Our target is a maltogenic amylase-like C-terminal domain-containing protein from Bacillales. Its site combines strands and loops, with aromatic side chains lying near a run of acidic ones.

The target sequence is: MFYYYKKLIELRKQNEIIVYGTYELILEDDEEIYAFTRTLGEDKVLVICNFTNNSPTFNLPKDIDFTSTELLISNYETKQNEDISKIVLKPYEARVYRLKK

We start from this antibody Fv, numbered sequentially along each chain: VH: DVQLQESGPSLVKPSQTLSLTCSVTGDSKRFKFWSWIRKFPGNRLEYMGYVLINGFALYNPSLKSRISITRDTSKNQYYLDLNSVTTEDTATYYCANLAKDYWGQGTLVTVSA VL: DIVLTQSPATLSVTPGNSVSLSCRASQSVKNRLHWYQQKSHESPRLLIKFANERMSGIPSRFSGSGSGTDFTLSINSVETEDFGMYFCQQRLTEPKTFGGGTKLEIK

In silico complex, binder last:
Amino acid sequence: MFYYYKKLIELRKQNEIIVYGTYELILEDDEEIYAFTRTLGEDKVLVICNFTNNSPTFNLPKDIDFTSTELLISNYETKQNEDISKIVLKPYEARVYRLKK
Amino acid sequence: DVQLQESGPSLVKPSQTLSLTCSVTGDSKRFKFWSWIRKFPGNRLEYMGYVLINGFALYNPSLKSRISITRDTSKNQYYLDLNSVTTEDTATYYCANLAKDYWGQGTLVTVSA
Amino acid sequence: DIVLTQSPATLSVTPGNSVSLSCRASQSVKNRLHWYQQKSHESPRLLIKFANERMSGIPSRFSGSGSGTDFTLSINSVETEDFGMYFCQQRLTEPKTFGGGTKLEIK
């Protein structure tokens, strides 16, 4: 019971960020990586998608502030503690992080 | 070597749907953003919205209920539909990839009875 | 929407002189401010991206500066091919918005 209740609260919180959070496109010049943030108050979600069969490097813009990260979604086996400032993405890799200030 | 060209009617009657096609030619790689921008008489530019290579689109809220931007990846074509047009929709319409600074030549669409 | 206010609306200059064009945002756009040139009967051309990054093929007499809400496009020693419209654009938040433009014309 407690686990399912906690999961439902978390899903609603993520949905509120995605629906109501301020959208910011990042890496707008990159031809391989699509990345953006959604920010609602102190909560921020970072989405990173590689649209190619190549392995491009994602570099996090310096103006994105955070103190900690939480991996929410990945379509590959991914380390929770990986430094997100520079990521070599696998083909078609997508990740969703929660960033905390 | 990448070229964008807008095509469609140059005259549309009020209340109808304005439909334009952006045809992309050349040995282009998959570009991630495809945008529509219009220039009104008097040189005011308005960003209308974009579509991503995966079909996700995001629109200027001022056009929300009237606009649709879609893509046919097999034809390398991008489409603008603007419903219920008025004379205030008279403008030169551009398709663009903003990241690469690729623009079509623009097509003037006049909305008039 | 983020409003971009460009000034002056028209700037008359003798070739060889230098000018500065202003763009002010209604709220911070960080460095996500871009400058376009559009000559008569042409499509817009990106000059400066991210406030100060000159695009390939753009002459070094063009430069950009600023961050947050106040931005400047500078043209050192204006040449005759530089006359036309100049627009700023923000891409930080949706919808992307353009300024009203500055017309650069021969004095």
């Amino acid at each position: 019971m407690f686990y399912y209740y906690k999961k439902l609260i978390e899903l609603r919180k993520q949905n509120e960020i995605i629906v109501y959070g301020t959208y910011e496109l990042i890496l707008e010049d990159d031809e391989e990586i699509y990345a953006f943030t959604r920010t609602l108050g102190e909560d921020k979600v970072l989405v990173i998608c590689n649209f190619t069969n190549n392995s491009p490097t994602f570099n996090l813009p310096k103006d994105i502030d955070f103190t900690s990260t939480e991996l929410l979604i990945s379509n590959y086996e991914t380390k929770q503690n990986e430094d997100i400032s520079k990521i070599v993405l696998k083909p078609y890799e997508a990740r969703v992080y929660r960033l905390k200030k | 070597d990448v070229q964008l060209q807008e095509s469609g009617p140059s005259l549309v009657k009020p209340s109808q749907t304005l439909s334009l096609t952006c045809s992309v030619t050349g040995d282009s790689k998959r570009f991630k953003f495809w945008s529509w921008i219009r220039k009104f008489p008097g040189n005011r530019l308005e960003y209308m919205g974009y579509v991503l290579i995966n079909g996700f689109a995001l629109y200027n809220p001022s056009l929300k209920s009237r606009i649709s931007i879609t893509r046919d990846t097999s034809k390398n074509q991008y489409y603008l539909d603007l419903n219920s047009v008025t004379t205030e929709d008279t403008a030169t319409y551009y398709c663009a990839n903003l990241a690469k600074d690729y623009w079509g030549q623009g097509t003037l669409v006049t909305v008039s009875a | 929407d983020i409003v971009l206010t460009q000034s002056p609306a028209t700037l008359s200059v003798t070739p060889g002189n230098s000018v500065s064009l202003s763009c002010r945002a209604s709220q911070s756009v960080k460095n996500r401010l871009h400058w376009y040139q559009q000559k008569s009967h042409e499509s817009p051309r990106l000059l400066i991206k991210f406030a100060n990054e000159r695009m390939s093929g753009i002459p070094s007499r063009f430069s950009g500066s600023g961050s947050g809400t106040d931005f400047t496009l500078s043209i050192n020693s204006v040449e005759t091919e530089d006359f036309g419209m100049y627009f700023c654009q923000q891409r930080l938040t949706e919808p992307k918005t353009f300024g009203g433009g500055t017309k650069l014309e021969i004095k």

Every structure and binding effect here is inferred by computation, and none has been measured. Each trial modifies the current lead, initially the starting design, and is judged against it.

Our first trial, heavy K32R, is predicted to be deleterious. Lys32, in CDR-H1, hydrogen-bonds to the backbone of target Asp30 and Ile33 and rests against Ile33, Tyr34 and Phe51. With arginine, the complex cannot be placed reliably. The charge is preserved, so the fit probably depends on lysine's reach and compact tip.

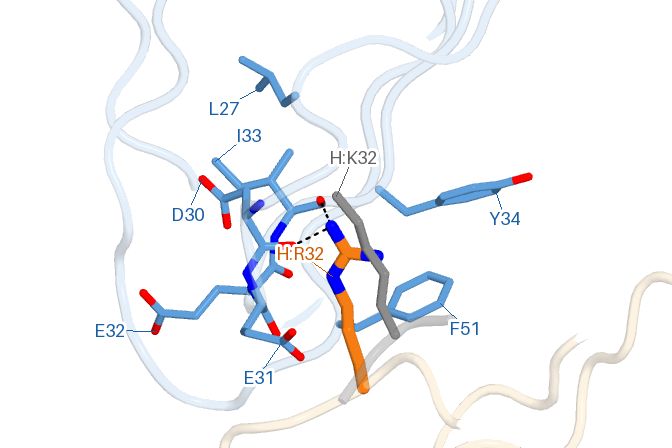
Heavy K32R near target Asp30, Ile33, Tyr34 and Phe51, with the old side chain gray, the new one orange and target residues blue. Each close-up shows one of several predicted models, with close polar atoms joined by dashes; some don't hold up in repeat predictions, and the text doesn't count them.

Next, heavy K32N + light L92Y underperforms in silico. Asparagine is neutral and may be too short for Lys32's backbone partners, while tyrosine enlarges a CDR-L3 leucine that lies against target Glu24. The binding arrangement becomes uncertain, and either substitution could be responsible.

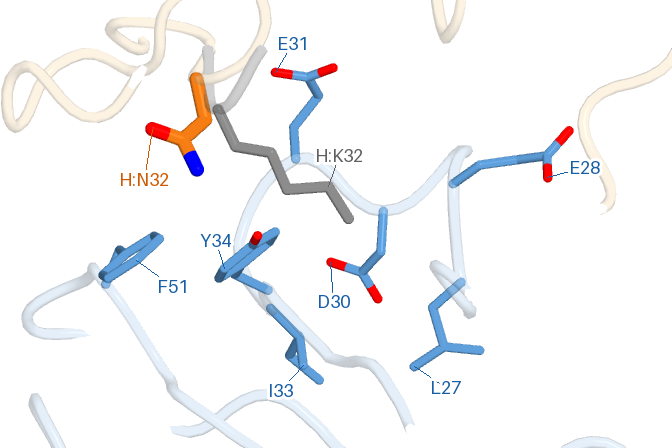
Heavy K32N with target Asp30, Ile33, Tyr34 and Phe51.

With light R32M, the modelled interface deteriorates. This CDR-L1 arginine forms salt bridges with target Glu24 and Asp63 and hydrogen-bonds to the Leu25 backbone. Methionine offers neither charge nor hydrogen-bond donors, which plausibly explains why no dependable pose emerges.

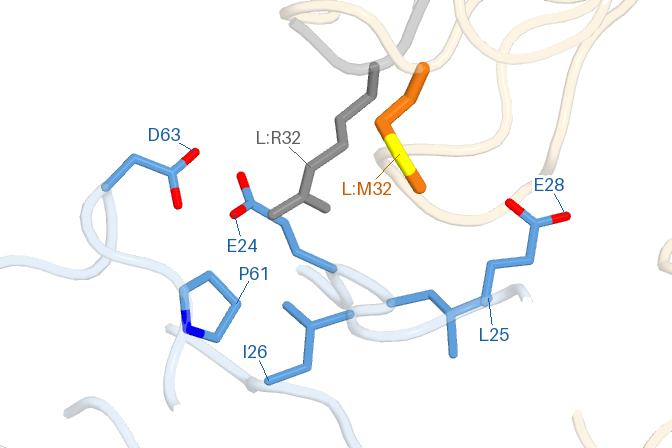
Light R32M beside target Glu24, Leu25 and Asp63.

Trial four, heavy F31D + F33V, is computed to be unfavorable. In CDR-H1, Phe31 leans on target Glu31, and Phe33 covers Leu25 and Tyr34. The variant has no clear placement. Aspartate may repel the glutamate and valine may leave a gap, but we cannot separate those effects.

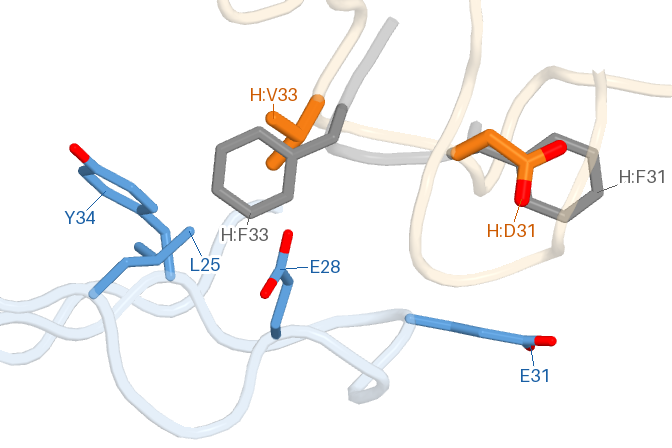
Heavy F31D + F33V with target Leu25, Glu28, Glu31 and Tyr34.

Heavy Y50N + light F50L is predicted to be neutral. Heavy Tyr50, in CDR-H2, hydrogen-bonds to target Tyr23, whereas asparagine makes no lasting contact. Light Phe50, in CDR-L2, lies against target Glu28 and Asp29, whereas leucine only grazes Asp29. A new salt bridge from heavy Lys100 to target Glu31 may offset these losses. We keep the starting design.

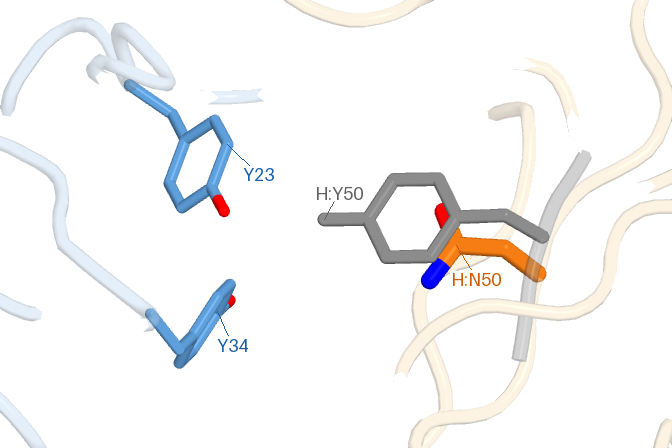
Heavy Y50N near target Tyr23 and Tyr34.

Now light L92Y on its own underperforms in silico. Leucine's contact with target Glu24 gives way to an unresolved pose, perhaps because the ring fits poorly there. This substitution is therefore harmful by itself in the model, which leaves the effect of heavy K32N in trial two unknown.

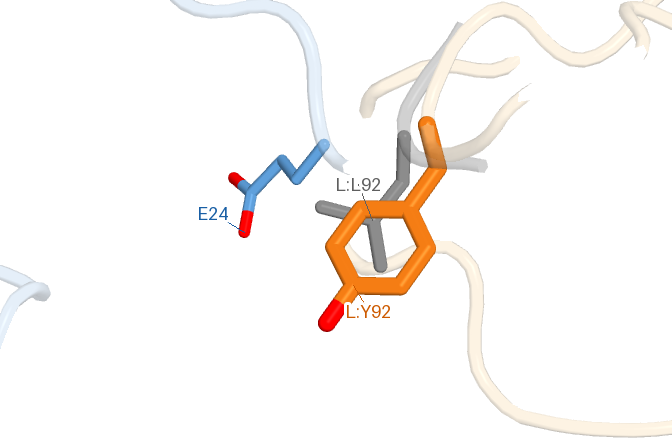
Light L92Y beside target Glu24.

At the same position, light L92D is predicted to be deleterious. Aspartate puts a carboxylate where leucine met target Glu24, and the complex again cannot be modelled with confidence. Repulsion may contribute, though the tyrosine result suggests that shape matters too.

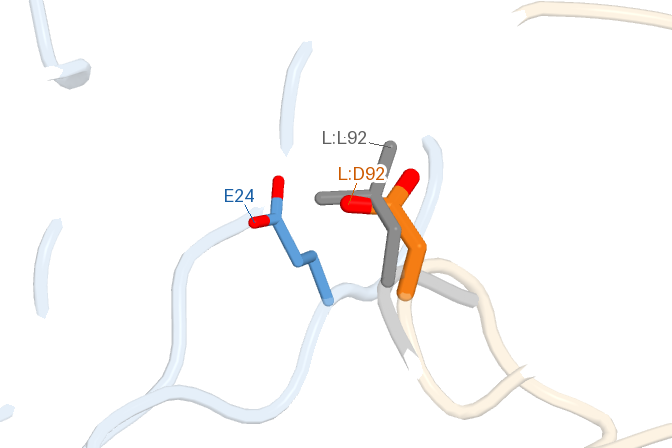
Light L92D beside target Glu24.

For heavy Y50E + light L92N, the modelled interface deteriorates. Glutamate replaces the tyrosine bonded to target Tyr23, asparagine replaces the leucine against Glu24, and no reliable pose remains. The result fits a preference for leucine at light 92, although an added acid facing this acidic site could also explain it.

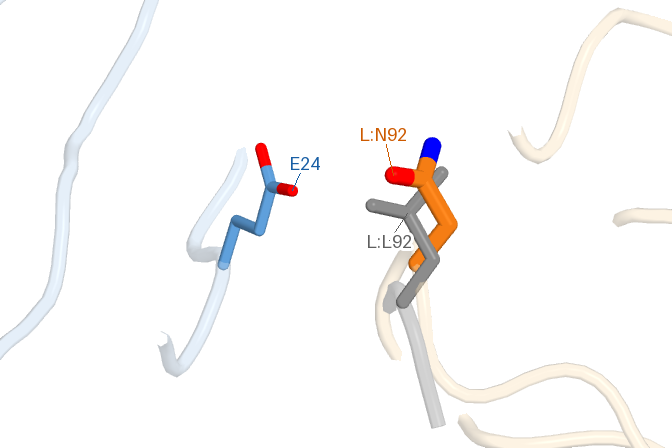
Light L92N beside target Glu24.

Trial nine, light E94M, makes no appreciable difference in silico. Glu94, in CDR-L3, rests on target Tyr23, which methionine only brushes. Elsewhere, light Lys30 stops packing against target Asp63, and light Arg32 loses its salt bridge to Glu24. Removing this acid brings no net gain here, and we do not keep it.

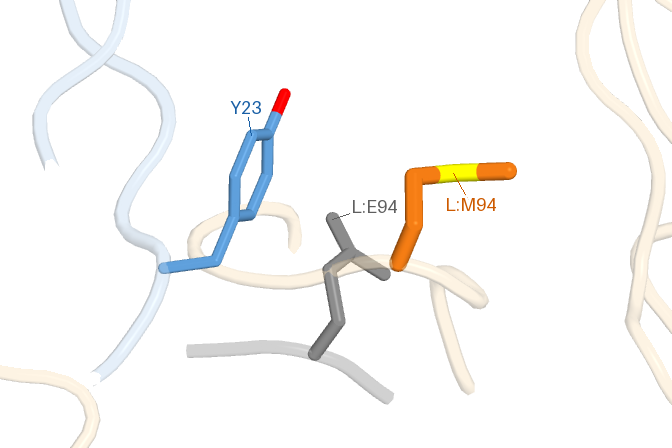
Light E94M next to target Tyr23.

Heavy I53K + L58Y, both in CDR-H2, is predicted to be beneficial. Lys53 gives up isoleucine's contact with target Phe51, while Tyr58 reaches target Tyr23, where leucine had no steady partner. Neighbouring contacts shift as well: heavy Arg30 gains packing and a salt bridge with target Glu31, and heavy Tyr50 settles against Tyr34. Heavy Phe31 leaves Glu31, heavy Lys32 leaves Tyr34, and light Arg32 loses its bridge to Glu24.

The new aromatic contact and the extra positive charge are both plausible contributors, but neither substitution is tested alone. This variant becomes the current lead.

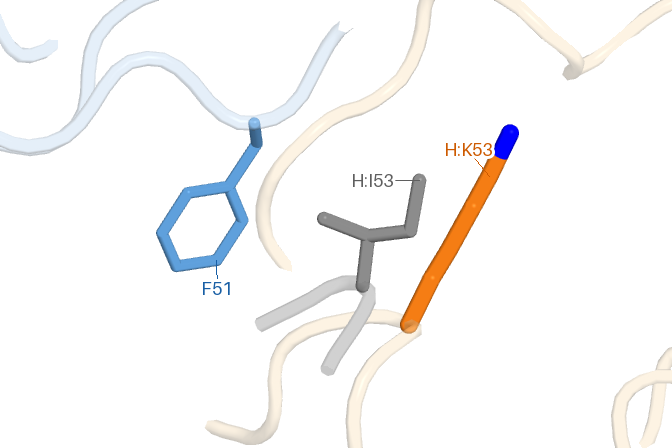
Heavy I53K near target Phe51.

On that background, heavy Y50K + light F50L is computed to be strongly unfavorable. Heavy Tyr50 now hydrogen-bonds to target Tyr23 and Tyr34 and sits against Leu25 and Tyr34, while light Phe50 contacts Asp29. The variant yields no trustworthy pose. Since F50L appeared in a neutral pair earlier, suspicion falls on the lysine, a charge introduced among aromatic and nonpolar groups. The background has changed, however, so that remains an inference.

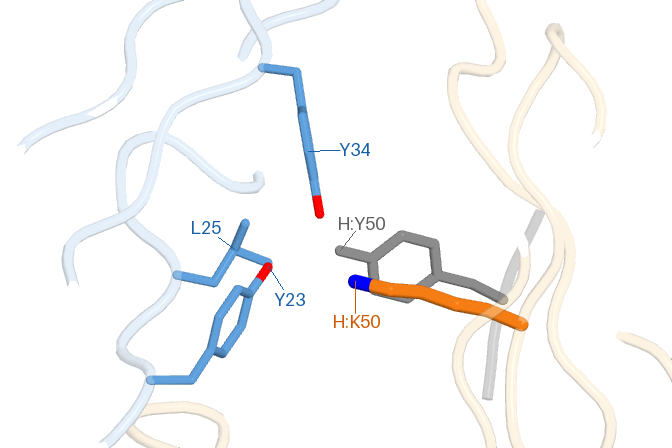
Heavy Y50K among target Tyr23, Leu25 and Tyr34.

With heavy N54Q, the modelled interface improves. In CDR-H2, asparagine and glutamine both lie against target Phe51, so the contacts do not explain the gain. The extra methylene may simply seat the amide more comfortably on the ring. We carry Gln54 into the current lead.

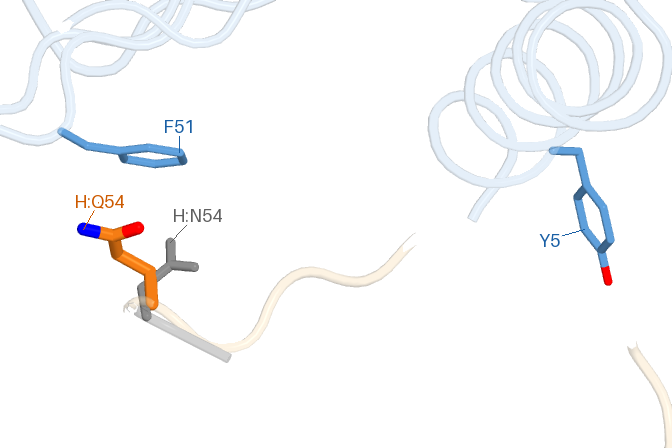
Heavy N54Q with target Tyr5 and Phe51.

Light F50K + E94R underperforms by a wide margin in silico. In the current lead, Phe50 only skims target Asp29, while Glu94 rests on Tyr23 and shares a backbone-to-backbone hydrogen bond with it. The variant cannot be positioned with confidence. Either substitution may be at fault, but adding positive charge is evidently no general recipe, even against an acidic site.

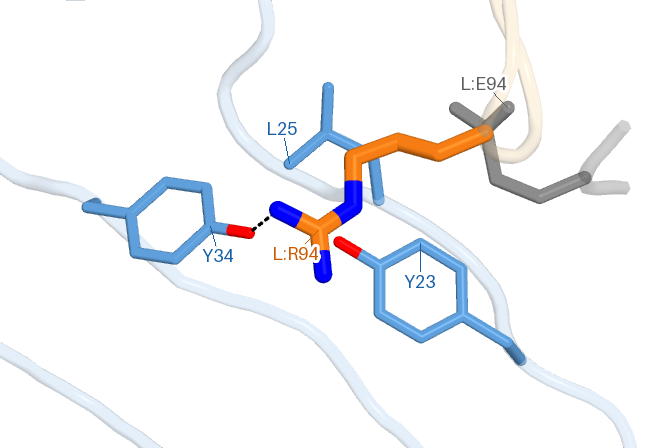
Light E94R near target Tyr23, Leu25 and Tyr34.

Heavy F33N + light E94F is predicted to be strongly deleterious. Heavy Phe33 spans target Leu25, Glu28 and Tyr34, a surface that a small amide is unlikely to cover. A rigid ring at light 94 might also disturb the backbone pairing with target Tyr23. The pose becomes uncertain, as it did when Phe33 was replaced before, though both trials include a second change.

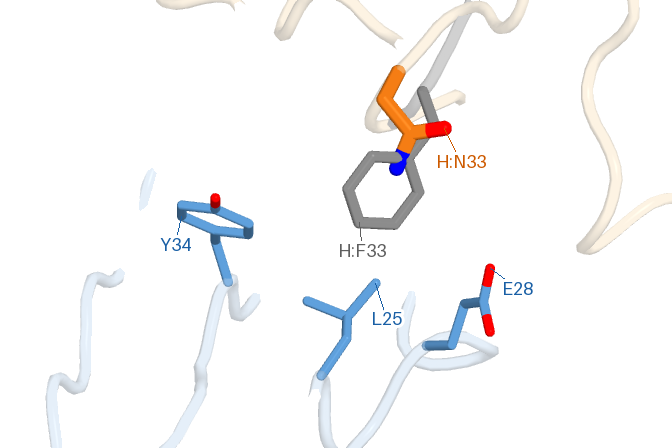
Heavy F33N, laid onto the earlier design's pose, with target Leu25, Glu28 and Tyr34.

Light T93L + E94M, in CDR-L3, outperforms the current lead in silico. Thr93 only grazes target Thr22 and Tyr23, whereas leucine nestles against Thr22 and Glu24. Met94 keeps the backbone hydrogen bond and packing with Tyr23 and extends to Leu25. Together they appear to cover this strand more fully. E94M was neutral alone on the starting design, so the gain could come from Leu93, from the pairing or from the changed background. We keep both substitutions.

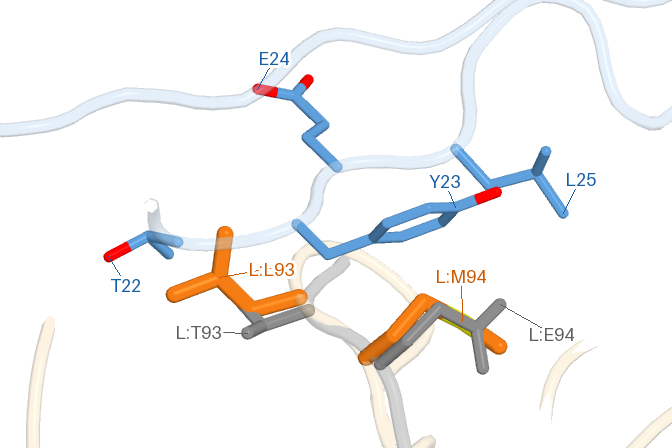
Light T93L + E94M along target Thr22, Tyr23, Glu24 and Leu25.

That gives us the best design overall, carrying heavy I53K + N54Q + L58Y and light T93L + E94M. It is predicted to be far better than the start, with moderate confidence in its modelled interface.

Its sequence is: VH: DVQLQESGPSLVKPSQTLSLTCSVTGDSKRFKFWSWIRKFPGNRLEYMGYVLKQGFAYYNPSLKSRISITRDTSKNQYYLDLNSVTTEDTATYYCANLAKDYWGQGTLVTVSA VL: DIVLTQSPATLSVTPGNSVSLSCRASQSVKNRLHWYQQKSHESPRLLIKFANERMSGIPSRFSGSGSGTDFTLSINSVETEDFGMYFCQQRLLMPKTFGGGTKLEIK

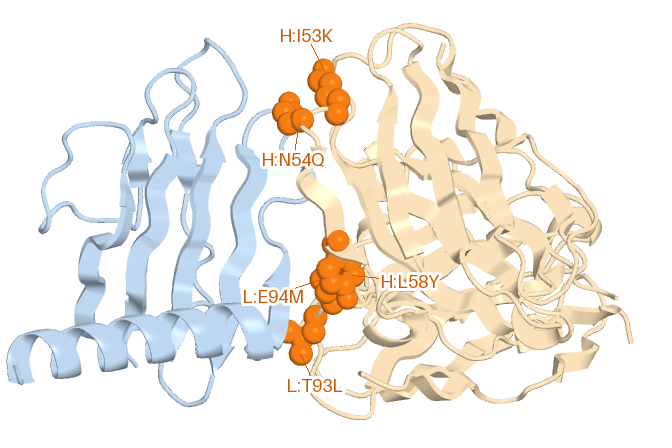
The final complex, with the target pale blue, the binder pale orange and side chains that differ from the start as orange spheres.

So what does this target want from a binder? The predictions favor precisely placed basic residues along its acidic loops and strand. Heavy Lys32 bonds to the backbone of target Leu27, Asp30 and Ile33, and light Arg32 engages Glu24 and the Leu25 backbone. Around them, heavy Arg30 and Lys100 pair with target Glu31, light Lys30 with Asp63, and light Lys96 with Glu28.

Over target Tyr23, Leu25, Tyr34 and Phe51, the models favor aromatic and nonpolar cover from heavy Phe33, Tyr50, Leu52 and Phe56, with glutamine at heavy 54. Heavy Lys53 and Tyr58 are favored as a pair, although neither is a main contact in the final model. Along the strand from target Thr22 to Leu25, the preference is for light Leu92, Leu93 and Met94, with the backbone bond to Tyr23 intact.

The predictions argue against arginine at heavy 32, methionine at light 32, and tyrosine or aspartate at light 92. Less directly, since the evidence comes from paired substitutions, they discourage shrinking heavy Phe33, putting a charge at heavy 50, or placing arginine or phenylalanine at light 94.